An antibody Fv against a bacterial 2Fe-2S ferredoxin-type protein

An arginine on a loop of this bacterial 2Fe-2S ferredoxin-type domain-containing protein lay between the starting antibody's heavy chain (HC) and light chain (LC), touched by both. All structures and binding changes here are a computational model's predictions, not observations.

Target: MTMVTFISADGENRLEVDAPAGAVLLEVAQAAGQPLEGTCEGQMACSTCHVIVDAADFDRLPRASEDEEDMLDLAAAATRTSRLACQIILSEQLDALTVRIPGEFNNMQGM

Starting Fv: VH: EVQLQESGPSLVKPSQTLSLTCSVTGDSVSNHEWSWIRKFPGNKLEYMGYIDSFLDTNYHPSLKSRISITRDTSKNQYYLQLNSVTTEDTATYYCARVYSIYWGQGTSVTVSS VL: DIVLTQSPATLSVTPGDSVSLSCRASQSVAYSLHWYQQKSHESPRLLIKYVDMRLSGIPSRFSGSGSGTDFTLSINSVETEDFGMYFCQQDFQNQSTFGGGTKLEIK

A model of the two together, with the target as the first chain:
């Protein structure tokens, strides 16, 4: 199980959920009411599933693919620890993961 | 196309504050991360810090007590302020968008009495 | 503080030679290792991010490899425009440092 923490863009709201190994972070976020839209495999949305990974956690994730990095170069509010939530699959070894949801949108409905 | 240009004084006296401006065109300073890097005599580079799209800053530990990076989205500029300079702060200062090819041309700053 | 040690300090070659530039970190930086080129009188430019990801427009003769603490920039068949300074940079956990650089010069 991974304890996933979602932080709003302004840092004011936090939501913690438990998710099993093999879960896709985008699906975990959507089930938790976070304002992320995903893409299907083989097509990446511009930046609708963009998250900012906590620096302590970033290097524990598998490195992003070149396609993901290219899409992140186009994303608004991208940082050095930005990832696409559709590309993050929770491993058994990952005990916790903290991400911030960028941009002007935060989860006003589920927070 | 994204372009960055540094501006500010070329000569600053010891103990004064160095203030530099980076003017950005072709992109918004509210997007991405924007950094300051300096190159000392002898070709040594130092990553001074950056400001992100949430106004959070990250500074080199040796500079943390005297550095400030800020931005002004209405002017599409971001700024370096380095307090209490010494001759060891003599360098060429660059502004740069993080993880990109977009760098300013650099501005040479000498700290001398 | 993570120290990056680049070697050699200077590398003198003839155009057409293939070369390897070394960057060693004082502790693991995982994949957070990037390579820059700075030609005389120009600003630095990012060549390769995350060990081996060439940026758009960077010639395929540039390649990167390594992991953890030992990293290499390779230039296959050096061209005259390749002479200049090369720096590695790490930003593991948001603490960025540069190596001391390698000067690639014409023999």
């Amino acid at each position: 199980m991974t304890m996933v923490t979602f932080i709003s863009a302004d840092g004011e709201n936090r939501l913690e959920v438990d998710a099993p190994a093999g879960a896709v972070l985008l699906e975990v976020a959507q089930a938790a009411g976070q304002p992320l839209e995903g893409t299907c495999e083989g097509q990446m949305a511009c930046s609708t599933c963009h998250v900012i990974v906590d620096a302590a956690d970033f290097d524990r994730l598998p490195r992003a693919s070149e396609d993901e990095e290219d899409m992140l170069d186009l994303a608004a509010a991208a940082t050095r620890t930005s990832r696409l939530a559709c590309q993050i699959i929770l491993s058994e070894q990952l005990d916790a993961l903290t991400v911030r949801i960028p941009g002007e949108f935060n989860n006003m409905q589920g927070m | 196309e994204v372009q960055l240009q540094e501006s500010g004084p070329s000569l600053v006296k010891p103990s004064q504050t160095l203030s530099l401006t980076c003017s950005v065109t072709g992109d918004s300073v509210s997007n991405h991360e924007w950094s300051w890097i300096r190159k000392f005599p002898g070709n040594k580079l130092e990553y001074m810090g950056y400001i992100d799209s949430f106004l959070d800053t990250n500074y080199h530990p040796s500079l943390k007590s005297r550095i400030s990076i800020t931005r002004d989205t209405s002017k599409n500029q971001y700024y370096l302020q380095l307090n209490s300079v010494t001759t060891e702060d003599t360098a060429t200062y660059y502004c740069a968008r993080v993880y990109s090819i977009y760098w300013g041309q650099g501005t040479s700053v000498t700290v001398s009495s | 503080d993570i120290v990056l040690t680049q070697s050699p300090a200077t590398l003198s070659v003839t155009p057409g030679d293939s070369v390897s530039l070394s960057c060693r970190a004082s502790q693991s930086v995982a994949y957070s290792l990037h390579w820059y080129q700075q030609k005389s009188h120009e600003s630095p430019r990012l060549l390769i991010k995350y060990v081996d990801m060439r940026l758009s427009g960077i010639p395929s003769r540039f390649s990167g490899s390594g992991s953890g603490t030992d990293f290499t920039l390779s230039i296959n068949s050096v061209e005259t425009e390749d002479f200049g300074m090369y720096f590695c940079q790490q930003d593991f956990q948001n603490q960025s440092t540069f190596g001391g650089g390698t000067k690639l010069e014409i023999k």

That arginine was Arg80. Antibody residues are marked HC or LC and numbered sequentially along each chain; unmarked residues are the target's. Each step was made from the reference, the best design up to then, and compared with it.

The first step combined HC N31L, H32L and E33D in CDR-H1. HC Asn31 had grazed Ala76 and Ala77, HC His32 had hydrogen-bonded to the Asp73 backbone, and HC Glu33 had rested on Thr79 and bonded to the Arg80 backbone. Computed binding went down sharply, and the changes were dropped. No reliable pose emerged, but leucine cannot make histidine's side-chain bond, and aspartate may have been too short to reach Arg80.

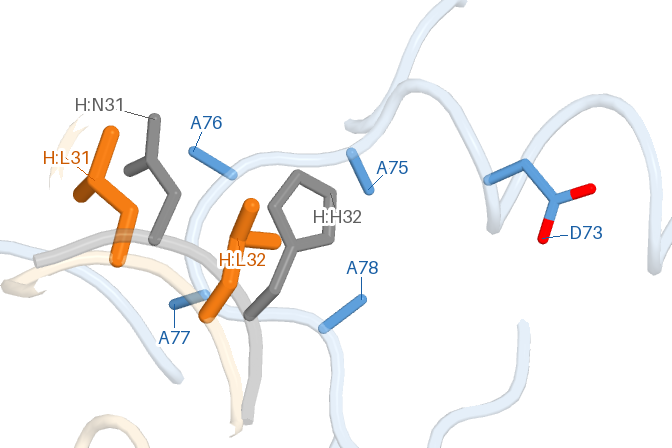
HC H32L and N31L, laid onto the earlier pose near Asp73 and Ala75 to Ala78, with old side chains gray, new ones orange and target residues blue. Dashes in these pictures mark polar contacts in a single prediction; the text goes by what most predictions agree on, which may be fewer bonds.

HC F54Y added a hydroxyl to a CDR-H2 ring that lay against Ala9, Ile52, Arg100 and Pro102. The change was predicted to be tolerated, with no gain, and was not kept. The tyrosine traded Ala9 for Ala77 and Thr79, suggesting that this largely nonpolar patch accepted either ring.

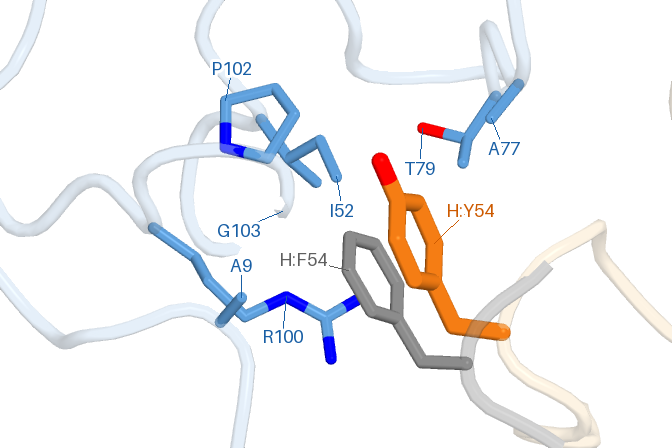
HC F54Y with Ala9, Ile52, Ala77, Thr79, Arg100 and Pro102.

LC Y31R, S32A and D52S came next. LC Tyr31 had leaned on Arg63, LC Ser32 had hydrogen-bonded to Asp59, and LC Asp52 had formed a salt bridge with Arg63. The set was computed to be strongly unfavorable and was discarded. The pose was uncertain, though adding a positive charge near Arg63 while removing a negative one plausibly hurt.

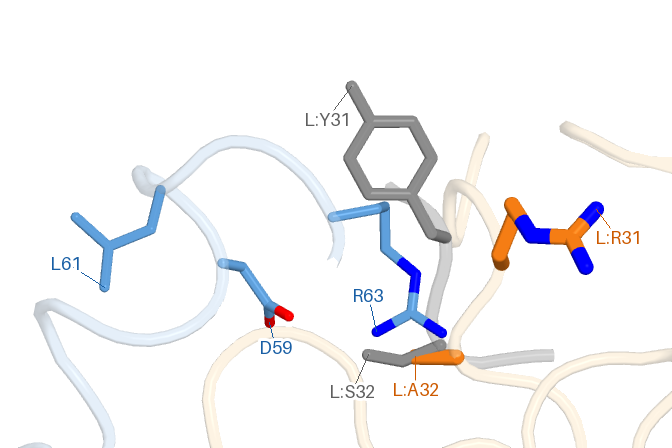
LC Y31R and S32A with Asp59, Leu61 and Arg63.

Another step joined HC N31L, F54Y and I101S. HC Asn31 had only brushed Ala76 and Ala77, HC Phe54 had covered the Ile52 patch, and HC Ile101 in CDR-H3 had made no lasting contact. This variant was predicted to bind better and became the reference. HC Leu31 formed a backbone-to-backbone hydrogen bond with Ala77, and HC Tyr99 reached Glu69, while HC Tyr54 kept only Ile52. Since F54Y alone had been neutral, the other changes probably contributed, perhaps by reseating the loops.

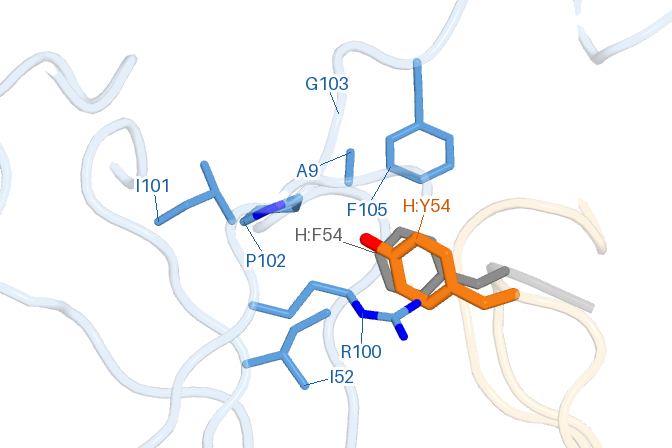
HC F54Y with Ile52, Arg100, Pro102 and Phe105.

HC H32R and Y54F were then tried with LC D52T. In the new reference, HC His32 had no steady partner, HC Tyr54 touched Ile52, and LC Asp52 paired with Arg63. Computed binding stayed about level, so the reference stood. HC Arg32 bonded to the Ala75 backbone and HC Phe54 spread across its patch, but LC Thr52 offered Arg63 only a hydrogen bond and HC Tyr99 left Glu69. Gains and losses may have cancelled.

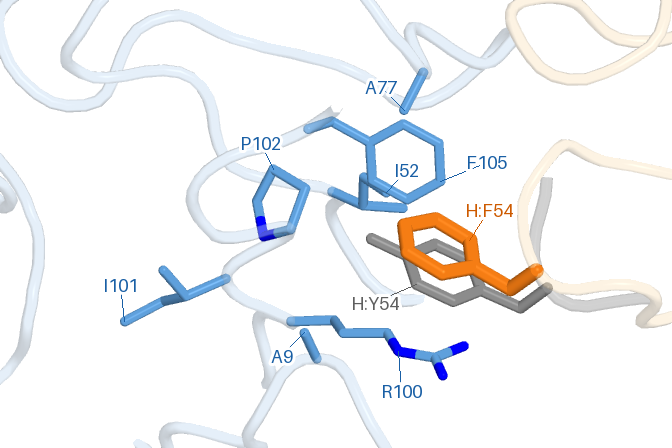
HC Y54F with Ile52, Ala77, Arg100, Pro102 and Phe105.

LC A30S, D52N and M53I replaced an alanine with no regular contact, the acidic partner of Arg63, and a methionine lying along Arg63 and Glu66. They were predicted to destabilize the complex greatly and were rejected. Without a dependable pose the cause was unclear; the lost charge and the shorter, branched isoleucine were both candidates.

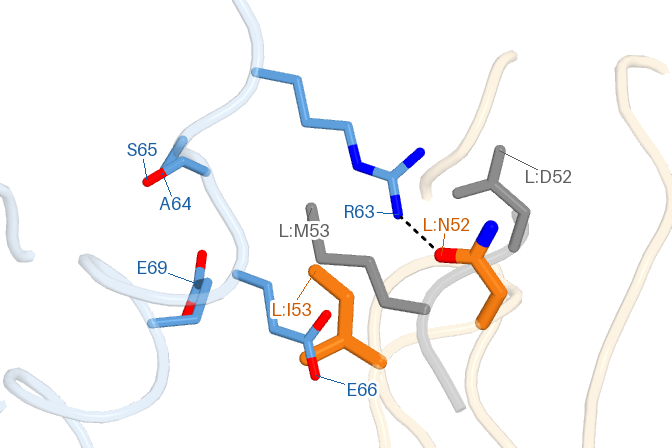
LC M53I and D52N with Arg63 to Glu66 and Glu69.

HC H32R was next made alone, replacing the unengaged histidine. It was predicted to be advantageous and was carried forward. The arginine hydrogen-bonded to the backbones of Asp73 and Ala75, at the end of a helix, where exposed carbonyls generally suit a long, positive donor. In the earlier combination, the accompanying changes had apparently offset this benefit.

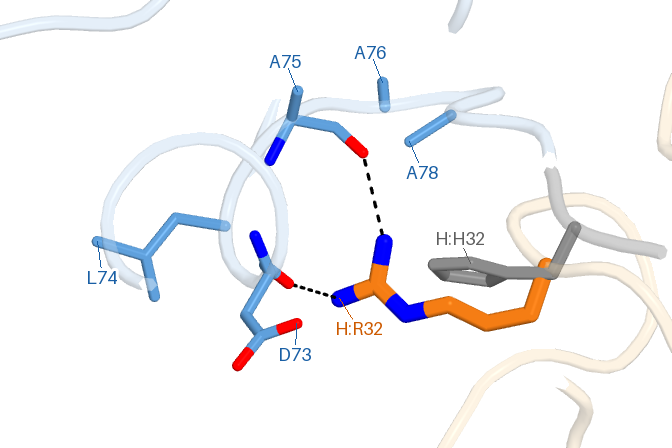
HC H32R with Asp73, Leu74, Ala75, Ala76 and Ala78.

HC Y50R and Y99A removed two tyrosines. HC Tyr50 had no stable contact by then, while HC Tyr99 bonded to Glu69 and pressed against it and Arg80. Computed binding went up, and both changes were kept. The contacts explained this poorly: HC Arg50 sat near the like charge of Arg80, HC Ala99 made no steady contact, and LC Asp91 lost its salt bridge to Arg80. A new bond from the LC Gln93 backbone hinted that Arg80 had settled differently.

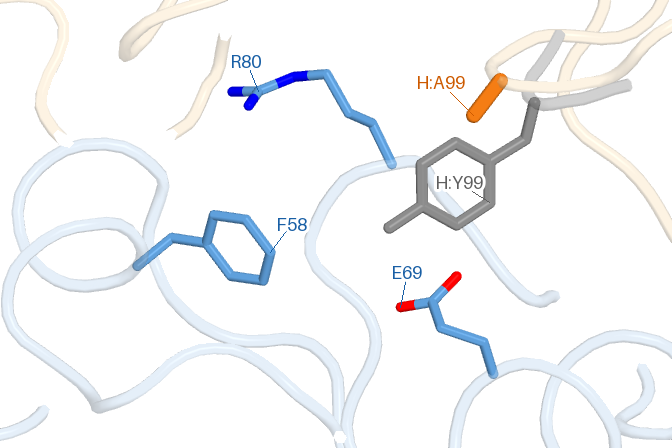
HC Y99A with Phe58, Glu69 and Arg80.

The following step made HC S53M with LC D52W and D91W. HC Ser53 had touched Ala77 and Phe105, LC Asp52 had paired with Arg63, and LC Asp91 had lain against Arg80, bonding to it through its backbone. The variant was predicted to bind far worse and was set aside. It gave no trustworthy pose, but tryptophans in place of acids beside two arginines probably added crowding and removed attraction.

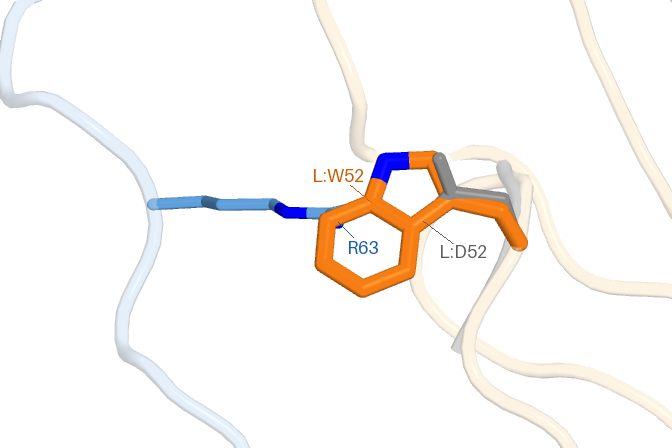
LC D52W, laid onto the earlier pose beside Arg63.

HC R50Y restored the tyrosine where arginine had neighbored Arg80, and LC V51E replaced a valine that skimmed Arg63. The pair was computed to be about neutral and was not adopted. LC Glu51 formed a salt bridge with Arg63 and LC Asp91 regained its own with Arg80, but HC Tyr54 lost Ala77 and Gly103, and LC Gln93 lost Arg80. Better charge pairing seemed to be balanced by losses elsewhere.

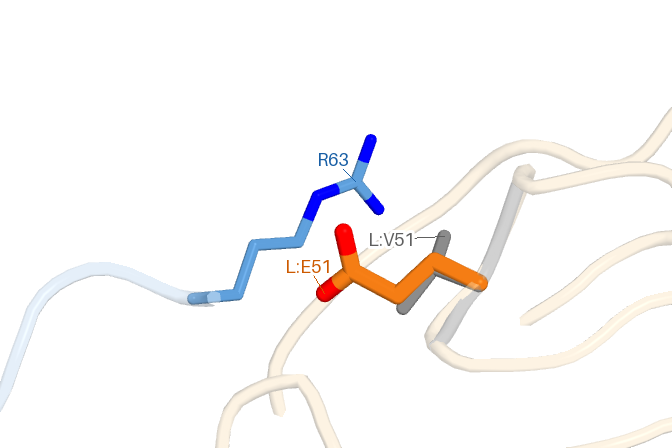
LC V51E with Arg63.

HC L31V and S53W were combined with LC A30V. HC Leu31 had bonded to Ala77 and touched Phe105, HC Ser53 had met the same residues, and LC Ala30 had just reached Asp59. This was predicted to be damaging, and the reference was retained. HC Trp53 covered Ile52, Ala77, Pro102 and Phe105, and LC Val30 met Asp59. However, HC Val31 lost Phe105, and HC Tyr54 lost Ala77, Gly103 and Phe105, so the tryptophan may have competed with its neighbor.

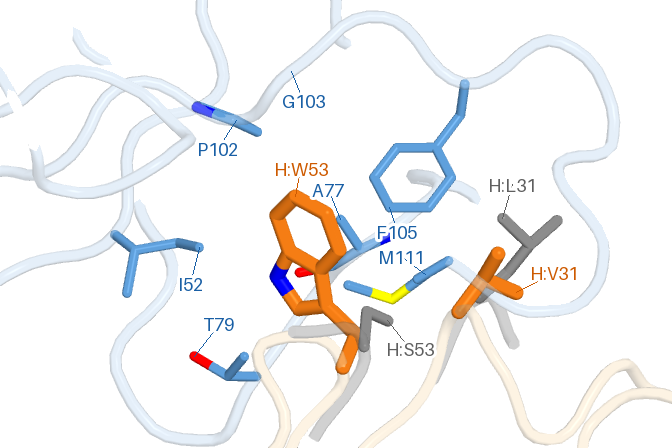
HC S53W and L31V with Ile52, Ala77, Pro102 and Phe105.

HC L31N, LC M53I and LC D91E altered the leucine at Ala77 and Phe105, the methionine on Glu66 and Glu69, and the aspartate against Arg80. Computed binding fell steeply, and none was kept. LC Glu91 preserved the Arg80 contacts, but HC Asn31 gave up Phe105 and LC Ile53 only grazed Ala64 and Glu66. Thinner packing on both sides was a likely cause.

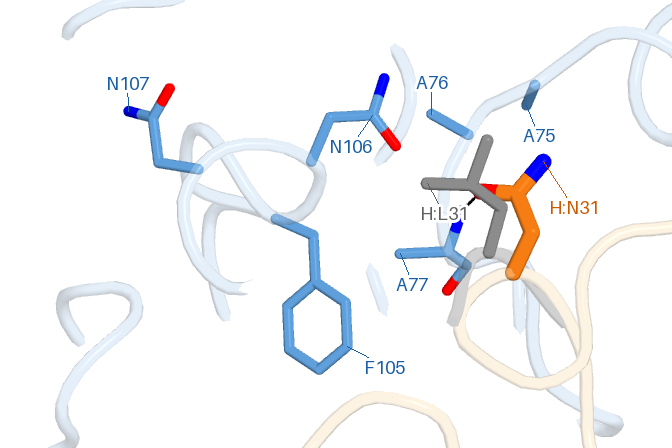
HC L31N with Ala75 to Ala77 and Phe105.

HC S28D, at a position clear of the target, accompanied LC K49Y and Y50R. LC Lys49 had formed a salt bridge with Glu69, and LC Tyr50 had lain on Phe58 and Glu69, its backbone bonded to Arg63. The changes were predicted to be severely damaging and were abandoned. LC Arg50 found a salt bridge with Asp59, but Glu69 was left almost uncovered and LC Tyr31 lost Phe58, Asp59 and Pro62. The new charge pair apparently could not repay that.

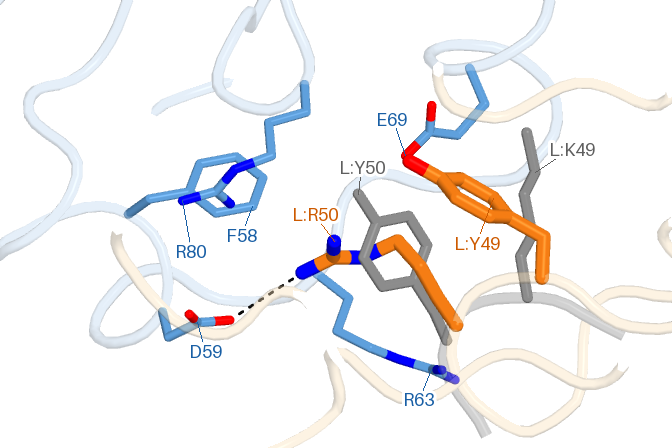
LC Y50R and K49Y with Phe58, Asp59, Arg63, Glu69 and Arg80.

HC S30R and Y54F went in with LC V51I. HC Ser30 had lightly touched Phe105, as LC Val51 had Arg63, while HC Tyr54 had filled the Ile52 patch and bonded to the Gly103 backbone. The set was predicted to stabilize the complex and became the reference. HC Phe54 kept the packing without that bond, and HC Arg30 and LC Ile51 stayed peripheral, so the contacts did not account for the gain.

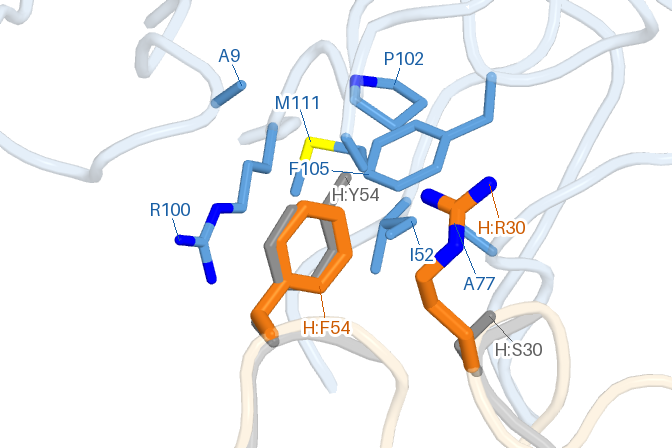
HC Y54F and S30R with Ile52, Ala77, Arg100, Pro102 and Phe105.

HC R32H was tested with LC F92Y and Q93G. HC Arg32 had held the Asp73 and Ala75 backbones, LC Phe92 had rested on Asp59, and the LC Gln93 backbone had bonded to Asp59 and Arg80. The result was computed to be highly unfavorable and was not retained. Both LC positions kept their contacts, whereas HC His32 merely brushed Asp73 and Ala78. Losing the arginine probably mattered, although glycine may also have loosened CDR-L3.

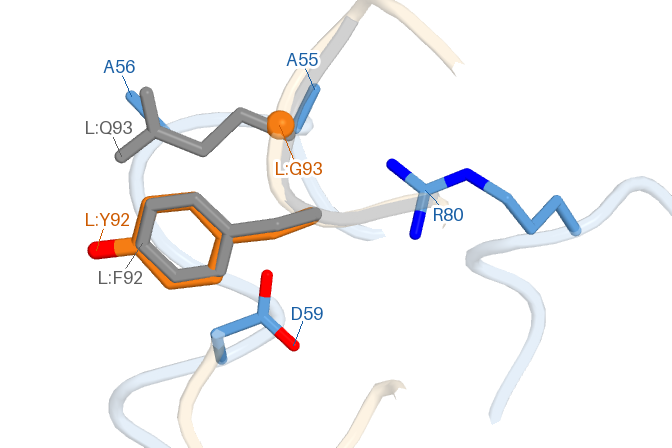
LC Q93G and F92Y with Ala55, Ala56, Asp59 and Arg80.

HC R32K, LC S32T and LC Y50L changed the donor to the Asp73 and Ala75 backbones, the serine bonded to Asp59, and the ring on Arg63 and Glu69. This variant was predicted to bind much worse, leaving the reference in place. LC Leu50 kept the tyrosine's partners, but HC Lys32 lost the backbone bonds and LC Thr32 exchanged the Asp59 bond for contact with Phe58. Similar side chains seemingly failed to reproduce the hydrogen-bond geometry.

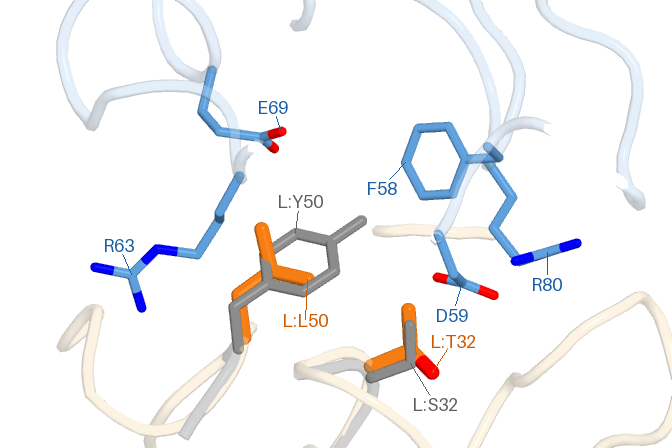
LC Y50L and S32T with Phe58, Asp59, Arg63, Glu69 and Arg80.

The best design overall carried HC S30R, N31L, H32R, Y50R, Y99A and I101S with LC V51I. It had a confidently modelled interface and was predicted to bind far better than the start.

Final Fv: VH: EVQLQESGPSLVKPSQTLSLTCSVTGDSVRLREWSWIRKFPGNKLEYMGRIDSFLDTNYHPSLKSRISITRDTSKNQYYLQLNSVTTEDTATYYCARVASSYWGQGTSVTVSS VL: DIVLTQSPATLSVTPGDSVSLSCRASQSVAYSLHWYQQKSHESPRLLIKYIDMRLSGIPSRFSGSGSGTDFTLSINSVETEDFGMYFCQQDFQNQSTFGGGTKLEIK

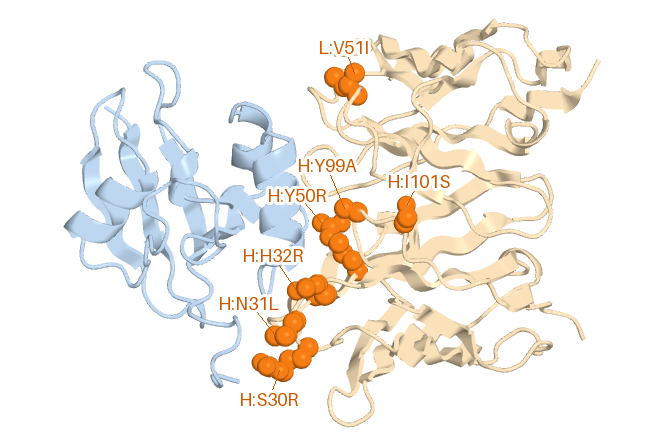
The final complex, with the target pale blue, the binder pale orange and side chains differing from the start as orange spheres.

On the heavy chain, the predictions favored arginine at HC 32 to bond to the Asp73 and Ala75 backbones, the only gain isolated as a single change. They also favored leucine at HC 31 by Ala77 and Phe105, a small residue at HC 53, and either phenylalanine or tyrosine at HC 54 over Ile52 and Pro102. HC Asp56 paired with Arg100. Arg80 was held by HC Glu33, LC Asp91 and the LC Gln93 backbone, and did not appear to need a salt bridge.

On the light chain, the predictions favored keeping Ser32 bonded to the target's Asp59 and Lys49 paired with its Glu69. They likewise favored LC Tyr31, Tyr50 and Met53 packed around Arg63, and an acid at LC 52, though threonine passed in one neutral combination. Bulk at HC 53, LC 52 or LC 91, isoleucine at LC 53, and lysine or leucine at HC 32 appeared only in variants predicted to bind worse. These are the substitutions to avoid first, bearing in mind that each was tested alongside other changes.